# Substitutions in a nanobody designed against a Microbacteriaceae nucleotidyltransferase domain protein

The target is a nucleotidyltransferase domain-containing protein from Microbacteriaceae, and the sequence used may represent a single domain of it. The site lies in its C-terminal half, where helices, strands and loops present a mixture of charged, polar and hydrophobic side chains.

Target sequence: MQLQHPFRTITPTIDGDVLRVLARSDSWFTVARIRSLAGSGSPEGIRRVLRRLAEQGVVDTQSAGKAVLHKLNRDHLAAPAILELARLDRELHDRIRASLAAFRVAPLFAVLFGSGARLSMRLDSDLDLLLVRDRPASDEWSDDVSELARRIHRWTGNDPRIIEYGRDDIRGAAAEEPLLESIADEGIVLTGSAARFRKEVAGT

The binder is a nanobody (VHH) of 115 residues, numbered sequentially along the chain rather than by an antibody scheme.

Starting binder: QVQLVESGGGLVQAGGSLRLSCAASGFTLRGQQMYWYRQAPGKEREWVAAIGPLGRSREYADSVKGRFTISRDNAKNTVYLQMNSLKPEDTAVYYCYVQYYRGYWGQGTQVTVSA

Predicted complex (target, then binder):
Amino acid sequence: MQLQHPFRTITPTIDGDVLRVLARSDSWFTVARIRSLAGSGSPEGIRRVLRRLAEQGVVDTQSAGKAVLHKLNRDHLAAPAILELARLDRELHDRIRASLAAFRVAPLFAVLFGSGARLSMRLDSDLDLLLVRDRPASDEWSDDVSELARRIHRWTGNDPRIIEYGRDDIRGAAAEEPLLESIADEGIVLTGSAARFRKEVAGT
Amino acid sequence: QVQLVESGGGLVQAGGSLRLSCAASGFTLRGQQMYWYRQAPGKEREWVAAIGPLGRSREYADSVKGRFTISRDNAKNTVYLQMNSLKPEDTAVYYCYVQYYRGYWGQGTQVTVSA
């Protein structure tokens, strides 16, 4: 799946990209703003989608001066399902957090990184996760990491790439591993403090 | 194709030494946490040693601490286990392991320590 295009899991049409924009905020949108946020589709294509959705009552339309504004009708029977599909990235984060909280030995840090964190995934993109141990390696740790990898694959259809560091390896490691600088700048911290993670990789 | 191949096992007398190798292919060892495990007859597989991506962290099970040394050579894409002061209790099949998208195990190398 592509986390920035959650509806493309179900349908290849731009209807899903338009619905995602409308679902992420309880706000009124112009066609131009929808196009900018969706990152695809012609103005004419987007107007056609909005017309179809308005005909079924899924989208409300309002005039504001010369502008035509559009909003998801959150009272529609379909609205709860649309909102859930629009939030699959948050659902993934919550499931990863819950699995990490169930680890027999909790990681010091867990950081989602790469295209999944930047919201720039292809269908064949990995889901990249950094785990930092505070404790020595163990059978329990290896088993819990392997189970998490299995779950991520089941939840998403994407290949999980889990990188493991010990606390002694991570301190100041940005000097030797440029990837850790990128993770500190762009990563989504799921366990631990983002500020503490940055200090650890920088060695400050 | 990710593959791990262990070598260097054999028969040795108690107090002897062996050096195991784990050759990795289908991925670069650089940047990966690497593990050694062992399985004795009739027992569950147990963790023995781990080495961090940068080689700064080297960790050992209590039963082998001070006798075994894990190391890595990223240029040869290989991890090593130096086993000194071997005991009959160290008799097992030794496996290397990596979590790389999923768990990968080598086929193992037999170590037999005679009294």

All structures here are computer models, and all binding effects are predicted from them rather than measured. Each design is built on and compared with the current lead, which is initially the starting binder.

## 1. Y101L

If the binder takes on Y101L in CDR3, its engagement with the target is predicted to be severely impaired. Binder Tyr101 hydrogen-bonds to target Asp126 and lies against Asp126, Asp159, Pro160 and Arg161. With leucine, the complex cannot be modelled reliably. A branched aliphatic side chain probably suits this charged patch poorly, having neither a flat ring nor a hydroxyl. The starting binder remains the lead.

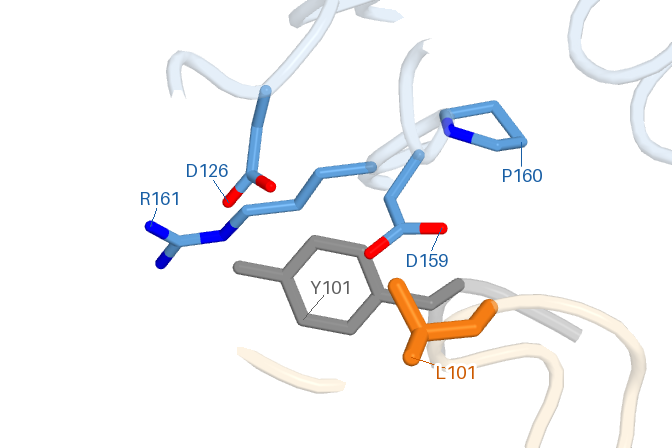
Y101L with target Asp126, Asp159, Pro160 and Arg161; in the close-ups, the old side chain is gray, the new one orange and the target's residues blue. Throughout, dashed lines are the polar contacts of just the one model drawn; the text counts only contacts that most of the models share.

## 2. P53K

The P53K mutant is expected to bind far less avidly than the current lead. Pro53, in CDR2, rests on target Tyr165, whereas the lysine variant has no dependable binding mode. Proline restrains the backbone and offers a compact nonpolar surface, and a long, flexible cation may give up both advantages. Pro53 stays.

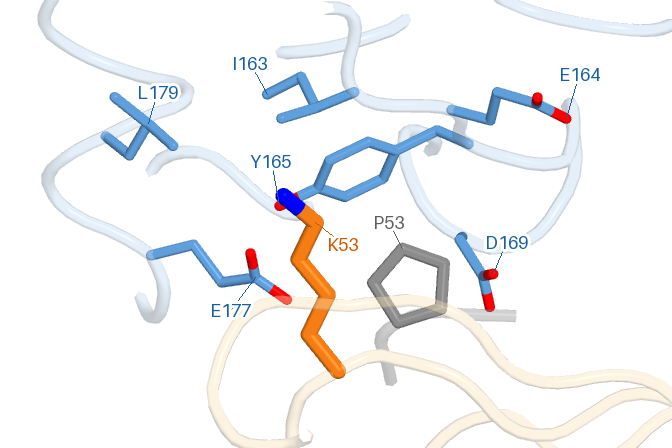
P53K with target Ile163, Glu164, Tyr165, Asp169, Glu177 and Leu179.

## 3. G52Y

With G52Y in CDR2, binding is expected to decrease sharply relative to the current lead. Gly52 only grazes target Asp169, and the tyrosine variant yields no credible complex. There may be no room for a ring here, or the loop may need the backbone freedom of glycine. The substitution is dropped.

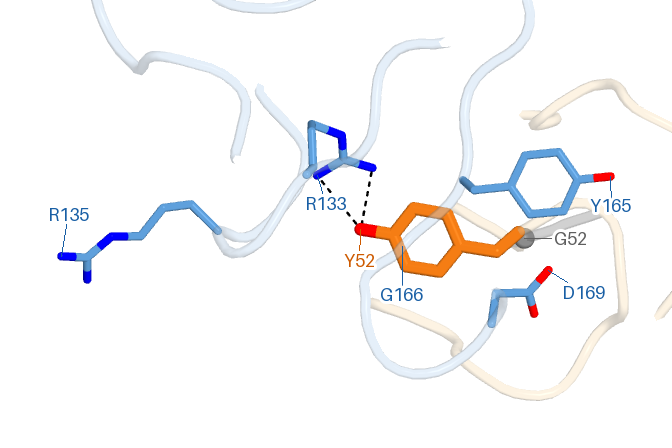
G52Y with target Arg133, Arg135, Tyr165, Gly166 and Asp169.

## 4. G31Y, Y35H, Y97L and Y101K

When G31Y and Y35H in CDR1 are combined with Y97L and Y101K in CDR3, predicted affinity falls steeply. In the lead, Gly31 just reaches target Ile163, and Tyr97 skims target Ser142 and Ser146. Binder Tyr35 contacts Ala137 and hydrogen-bonds to Glu164, while binder Tyr101 occupies the Asp126 patch.

The variant's placement is too uncertain to assign new contacts. Removing the hydrogen-bonding tyrosines is a plausible cause, but no single substitution can be blamed. None is retained.

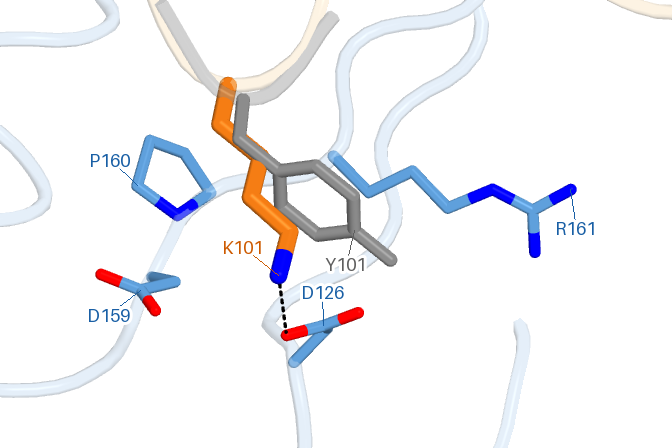
Y101K with target Asp126, Asp159, Pro160 and Arg161.

## 5. G103S

If CDR3 takes on G103S, the model predicts enhanced engagement. Gly103 has no persistent contact, whereas serine hydrogen-bonds to Ser146 on a target helix. Elsewhere, binder Arg30 gains a salt bridge with target Glu177, and binder Arg56 loses its hydrogen bond to the backbone of Asp169. A small hydroxyl seems well matched to the polar helix surface, although the distant changes may also contribute. This design becomes the current lead.

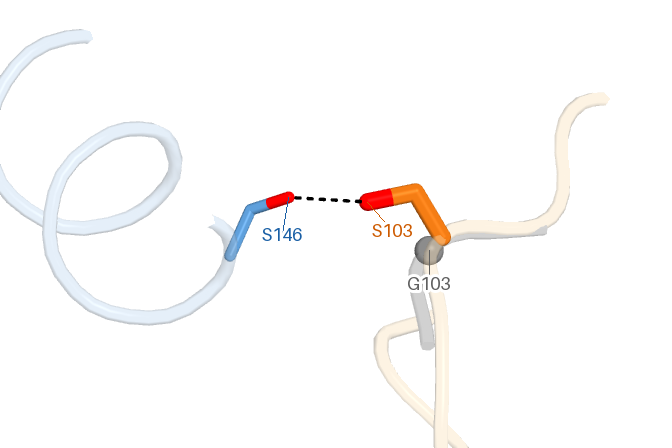
G103S with target Ser146.

## 6. G31R

The G31R mutant is predicted to bind about as well as the current lead. In place of glycine's marginal contact, arginine in CDR1 lies along target Ile163 and Leu179 and forms a salt bridge with Glu177. Binder Tyr35 and Tyr100 also gain contact with target Ser142 and Arg161, respectively, while binder Pro53 loses contact with Asp169.

The cost of desolvating and ordering a long charged side chain may cancel the gains. The lead keeps Gly31.

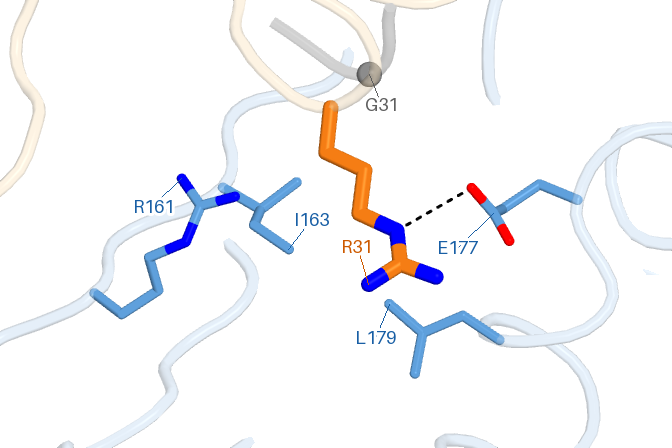
G31R with target Arg161, Ile163, Glu177 and Leu179.

## 7. S57Y

Once S57Y is introduced in CDR2, binding is expected to drop far below that of the current lead. Ser57 sits against target Asp169 and hydrogen-bonds to it through its own backbone. No reliable arrangement emerges with tyrosine. A backbone hydrogen bond requires close approach, which the bulky ring probably prevents. Ser57 is kept.

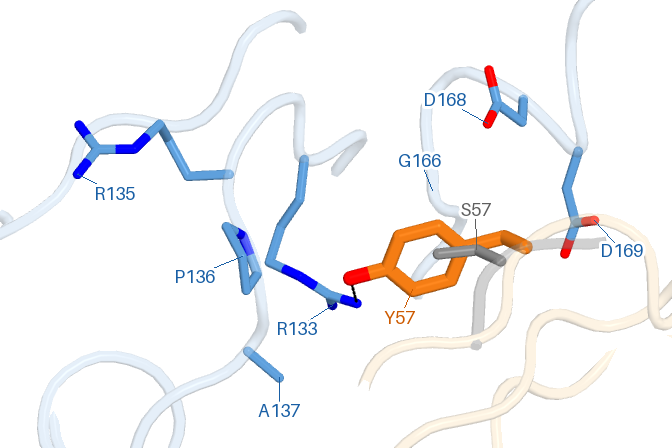
S57Y with target Arg133, Arg135, Pro136, Ala137, Gly166, Asp168 and Asp169.

## 8. Y35H

With Y35H alone, predicted affinity decreases greatly. Binder Tyr35 hydrogen-bonds to Glu164 on a target strand, and the histidine variant fails to settle into a well-defined complex. Histidine can donate a hydrogen bond but may be too short to make this one. This substitution could therefore have sufficed for the loss in design 4. The lead is unchanged.

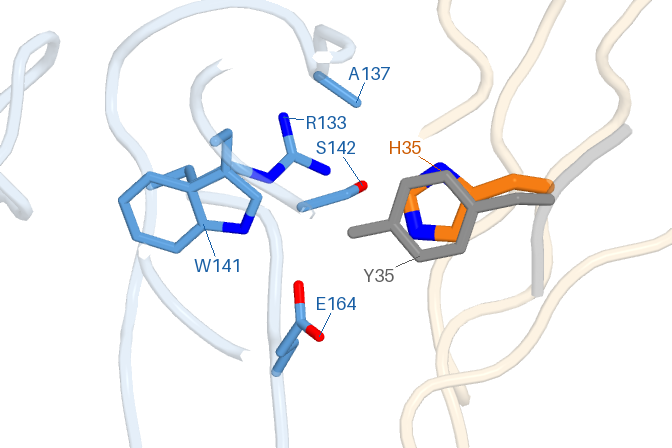
Y35H with target Arg133, Ala137, Trp141, Ser142 and Glu164.

## 9. Y101M

If the binder takes on Y101M, its modelled engagement is heavily impaired. Methionine keeps contact with target Asp159 but gives up the tyrosine's hydrogen bond to Asp126 and its packing on Asp126, Pro160 and Arg161. In CDR2, Pro53 and Arg56 also lose packing on target Asp169 and Asp168, respectively. As with leucine, the result suggests that hydrophobic bulk cannot replace a hydroxyl-bearing ring. Tyr101 remains.

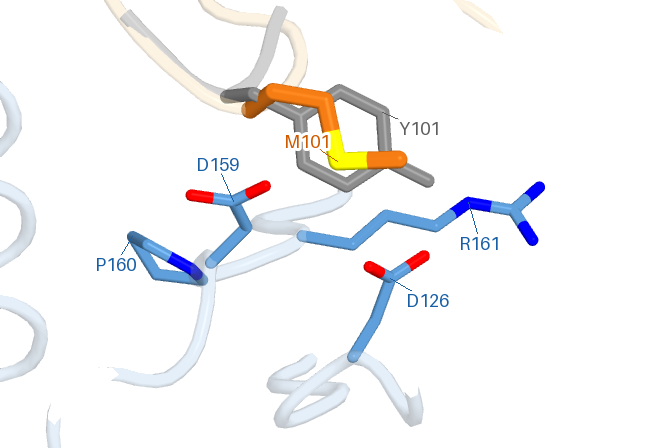
Y101M with target Asp126, Asp159, Pro160 and Arg161.

## 10. G31L

The G31L mutant should, by prediction, bind less avidly than the current lead. Leucine only brushes target Ile163, Glu177 and Leu179. As with arginine, binder Tyr100 gains contact with Arg161 and binder Pro53 loses contact with Asp169. Either larger residue may impose a cost on the loop, which leucine, lacking arginine's close packing and salt bridge, does not repay. It is not adopted.

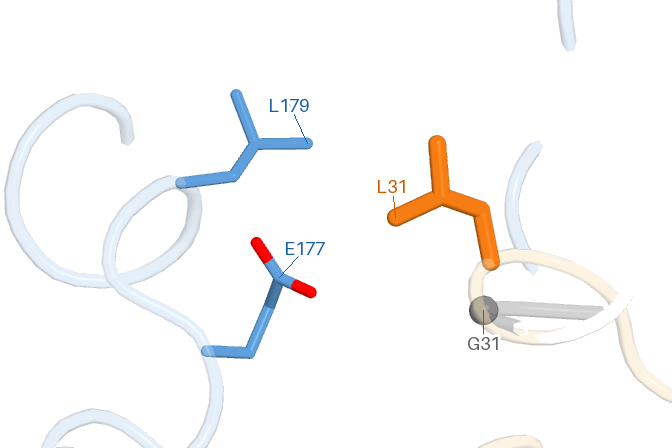
G31L with target Glu177 and Leu179.

## 11. E59D

With E59D in CDR2, binding is expected to increase relative to the current lead. Aspartate preserves the glutamate's interactions with the target: a salt bridge with Arg133, packing on Pro136 and Ala137, and a hydrogen bond to the Ala137 backbone.

The gains appear elsewhere, as binder Gln33 hydrogen-bonds to Glu164, Tyr35 contacts Ser142 and framework Trp47 contacts Asp139. The shorter acid may let the surrounding surfaces sit closer together. This design, carrying E59D and G103S, becomes the current lead.

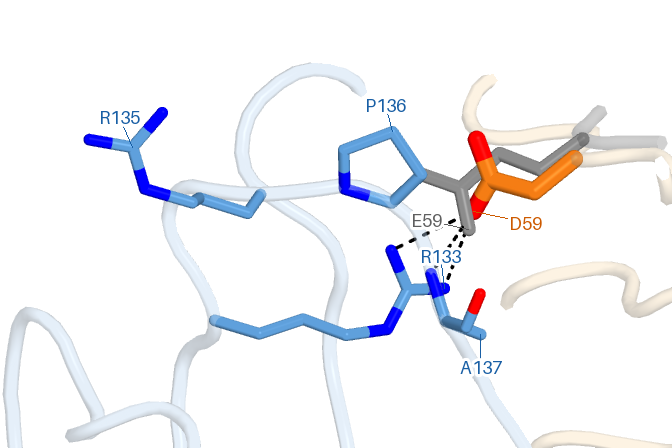
E59D with target Arg133, Arg135, Pro136 and Ala137.

## 12. R30K

In the case of R30K in CDR1, predicted affinity stays roughly level. Arg30 hydrogen-bonds to the backbone of target Glu176 and forms a salt bridge with Glu177, whereas lysine makes only a glancing contact with Glu177. These interactions may be worth little, or a nearby positive charge may be enough. The lead retains Arg30.

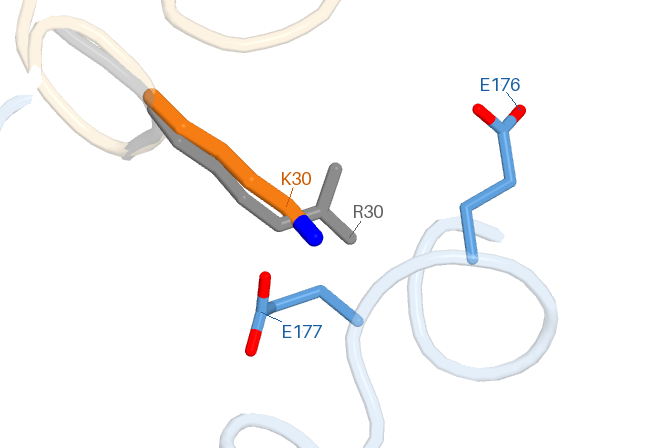
R30K with target Glu176 and Glu177.

## 13. Y35I

If the binder takes on Y35I, its engagement is predicted to be impaired. Isoleucine loses the hydrogen bond to target Glu164 and makes only faint contact with Ser142, on which tyrosine packs. Hydrogen bonds from framework Tyr37 to Ser142 and from binder Ser57 to the Asp168 backbone also disappear.

Together with Y35H, this suggests a need for both the length and the hydroxyl of tyrosine, though the contacts do not explain why isoleucine costs less than histidine. Tyr35 stays.

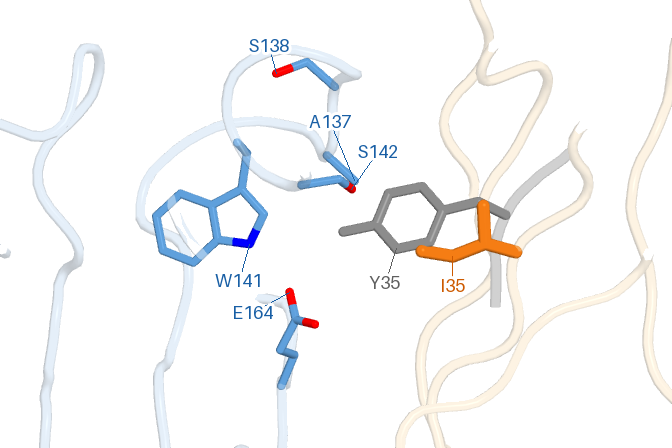
Y35I with target Ala137, Ser138, Trp141, Ser142 and Glu164.

## 14. D59G

The D59G mutant is expected to bind much less avidly than the current lead. Glycine forfeits the salt bridge with target Arg133 and the contacts with Ala137, leaving only a slight touch on Pro136.

Other CDR2 contacts shift as well. Binder Ser57 gains a hydrogen bond to Arg133 but loses those to the backbones of Asp168 and Asp169, and binder Leu54 exchanges Ala173 for Glu177. A carboxylate at position 59 thus appears to hold the loop in register. Asp59 is retained.

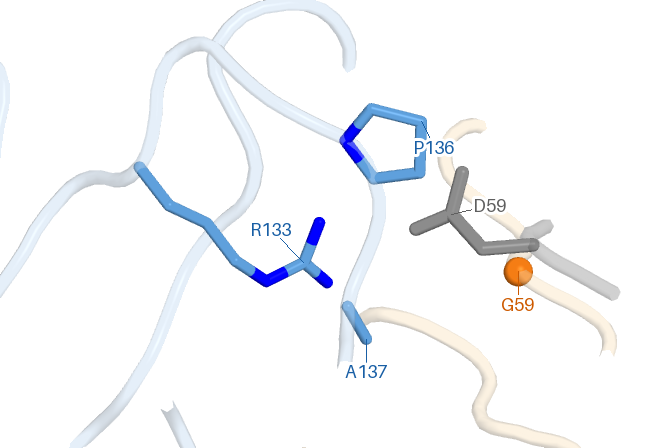
D59G with target Arg133, Pro136 and Ala137.

## 15. R30N, Q33Y, Q99M and S103Y

Once R30N and Q33Y in CDR1 are joined with Q99M and S103Y in CDR3, binding is expected to decrease greatly. Asn30 loses the arginine's contacts with target Glu176 and Glu177. Tyr33 keeps the glutamine's hydrogen bond to Arg133 and packs on Arg133, Glu164 and Tyr165, but no longer hydrogen-bonds to Glu164. Met99 trades the glutamine's packing on Val145 for loose contact with Val145, Ala149, Ile162 and Glu164. Tyr103 rests on Ser146 without the serine's hydrogen bond.

Binder Tyr35, Trp47 and Leu54 also lose contacts, with Ser142, Asp139 and Asp169, respectively. Added bulk may hold the surfaces apart, but the individual effects cannot be separated. The lead is unchanged.

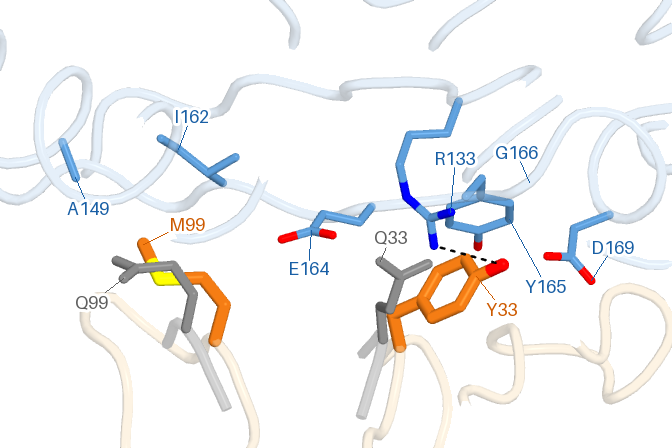
Q33Y and Q99M with target Arg133, Ala149, Ile162, Glu164, Tyr165, Gly166 and Asp169.

## 16. L29I, G31R, Q33A and Q99L

With L29I, G31R and Q33A in CDR1 and Q99L in CDR3, predicted affinity increases. Position 29 makes no lasting target contact with either residue. Arg31 pairs with target Glu177 and packs on Leu179, although it approaches the like charge of Arg161. Ala33 gives up the hydrogen bonds to Arg133 and Glu164 but still packs on Glu164. Leu99 extends the contact with Val145 to Ser146, Ala149 and Ile162, a largely nonpolar patch suited to an aliphatic side chain.

Binder Arg56 regains its hydrogen bond to the Asp169 backbone. Meanwhile, binder Arg30 loses its bond to the Glu176 backbone, Pro53 its packing on Asp169, and Leu54 its backbone bond to Asp169. Burial of Leu99 is a plausible source of the gain, and G31R was neutral in an earlier lead, but credit belongs to the combination. All four substitutions are carried forward.

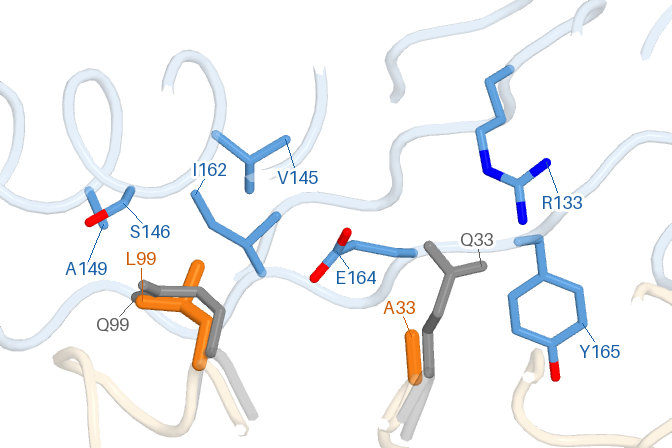
Q99L and Q33A with target Arg133, Val145, Ser146, Ala149, Ile162, Glu164 and Tyr165.

## What the target favors in a binder

Design 16 is the best overall, differing from the start by L29I, G31R, Q33A, E59D, Q99L and G103S. It is predicted to bind far better than the starting binder, and its interface is modelled with confidence.

Final binder: QVQLVESGGGLVQAGGSLRLSCAASGFTIRRQAMYWYRQAPGKEREWVAAIGPLGRSRDYADSVKGRFTISRDNAKNTVYLQMNSLKPEDTAVYYCYVLYYRSYWGQGTQVTVSA

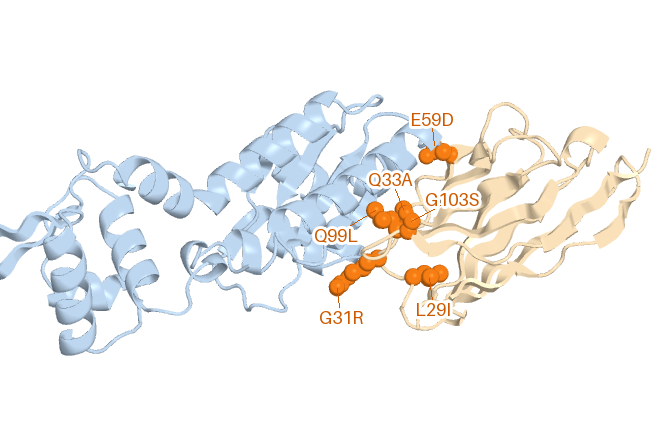
The whole final complex, with the target in pale blue, the binder in pale orange and the side chains that differ from the start as orange spheres.

The predictions favor tyrosine at binder positions 35 and 101, hydrogen-bonding to target Glu164 and Asp126. They also favor an acid at 59 facing target Arg133, with aspartate ahead of glutamate, and serine at 103 to pair with target Ser146. In CDR2, they support keeping Gly52, Pro53 and Ser57 compact beside target Tyr165 and Asp169. Binder Leu54, Arg56, Tyr37 and Trp47 also carry the modelled interface but were never varied.

Leucine at 99, against target Val145, Ala149 and Ile162, and alanine at 33 are supported only as part of a combination. Near target Glu177, the binder tolerates arginine or lysine at 30 and glycine or arginine at 31. The predictions argue against replacing either key tyrosine, removing the acid at 59, placing leucine at 31, or crowding positions 52, 53 and 57 with large side chains.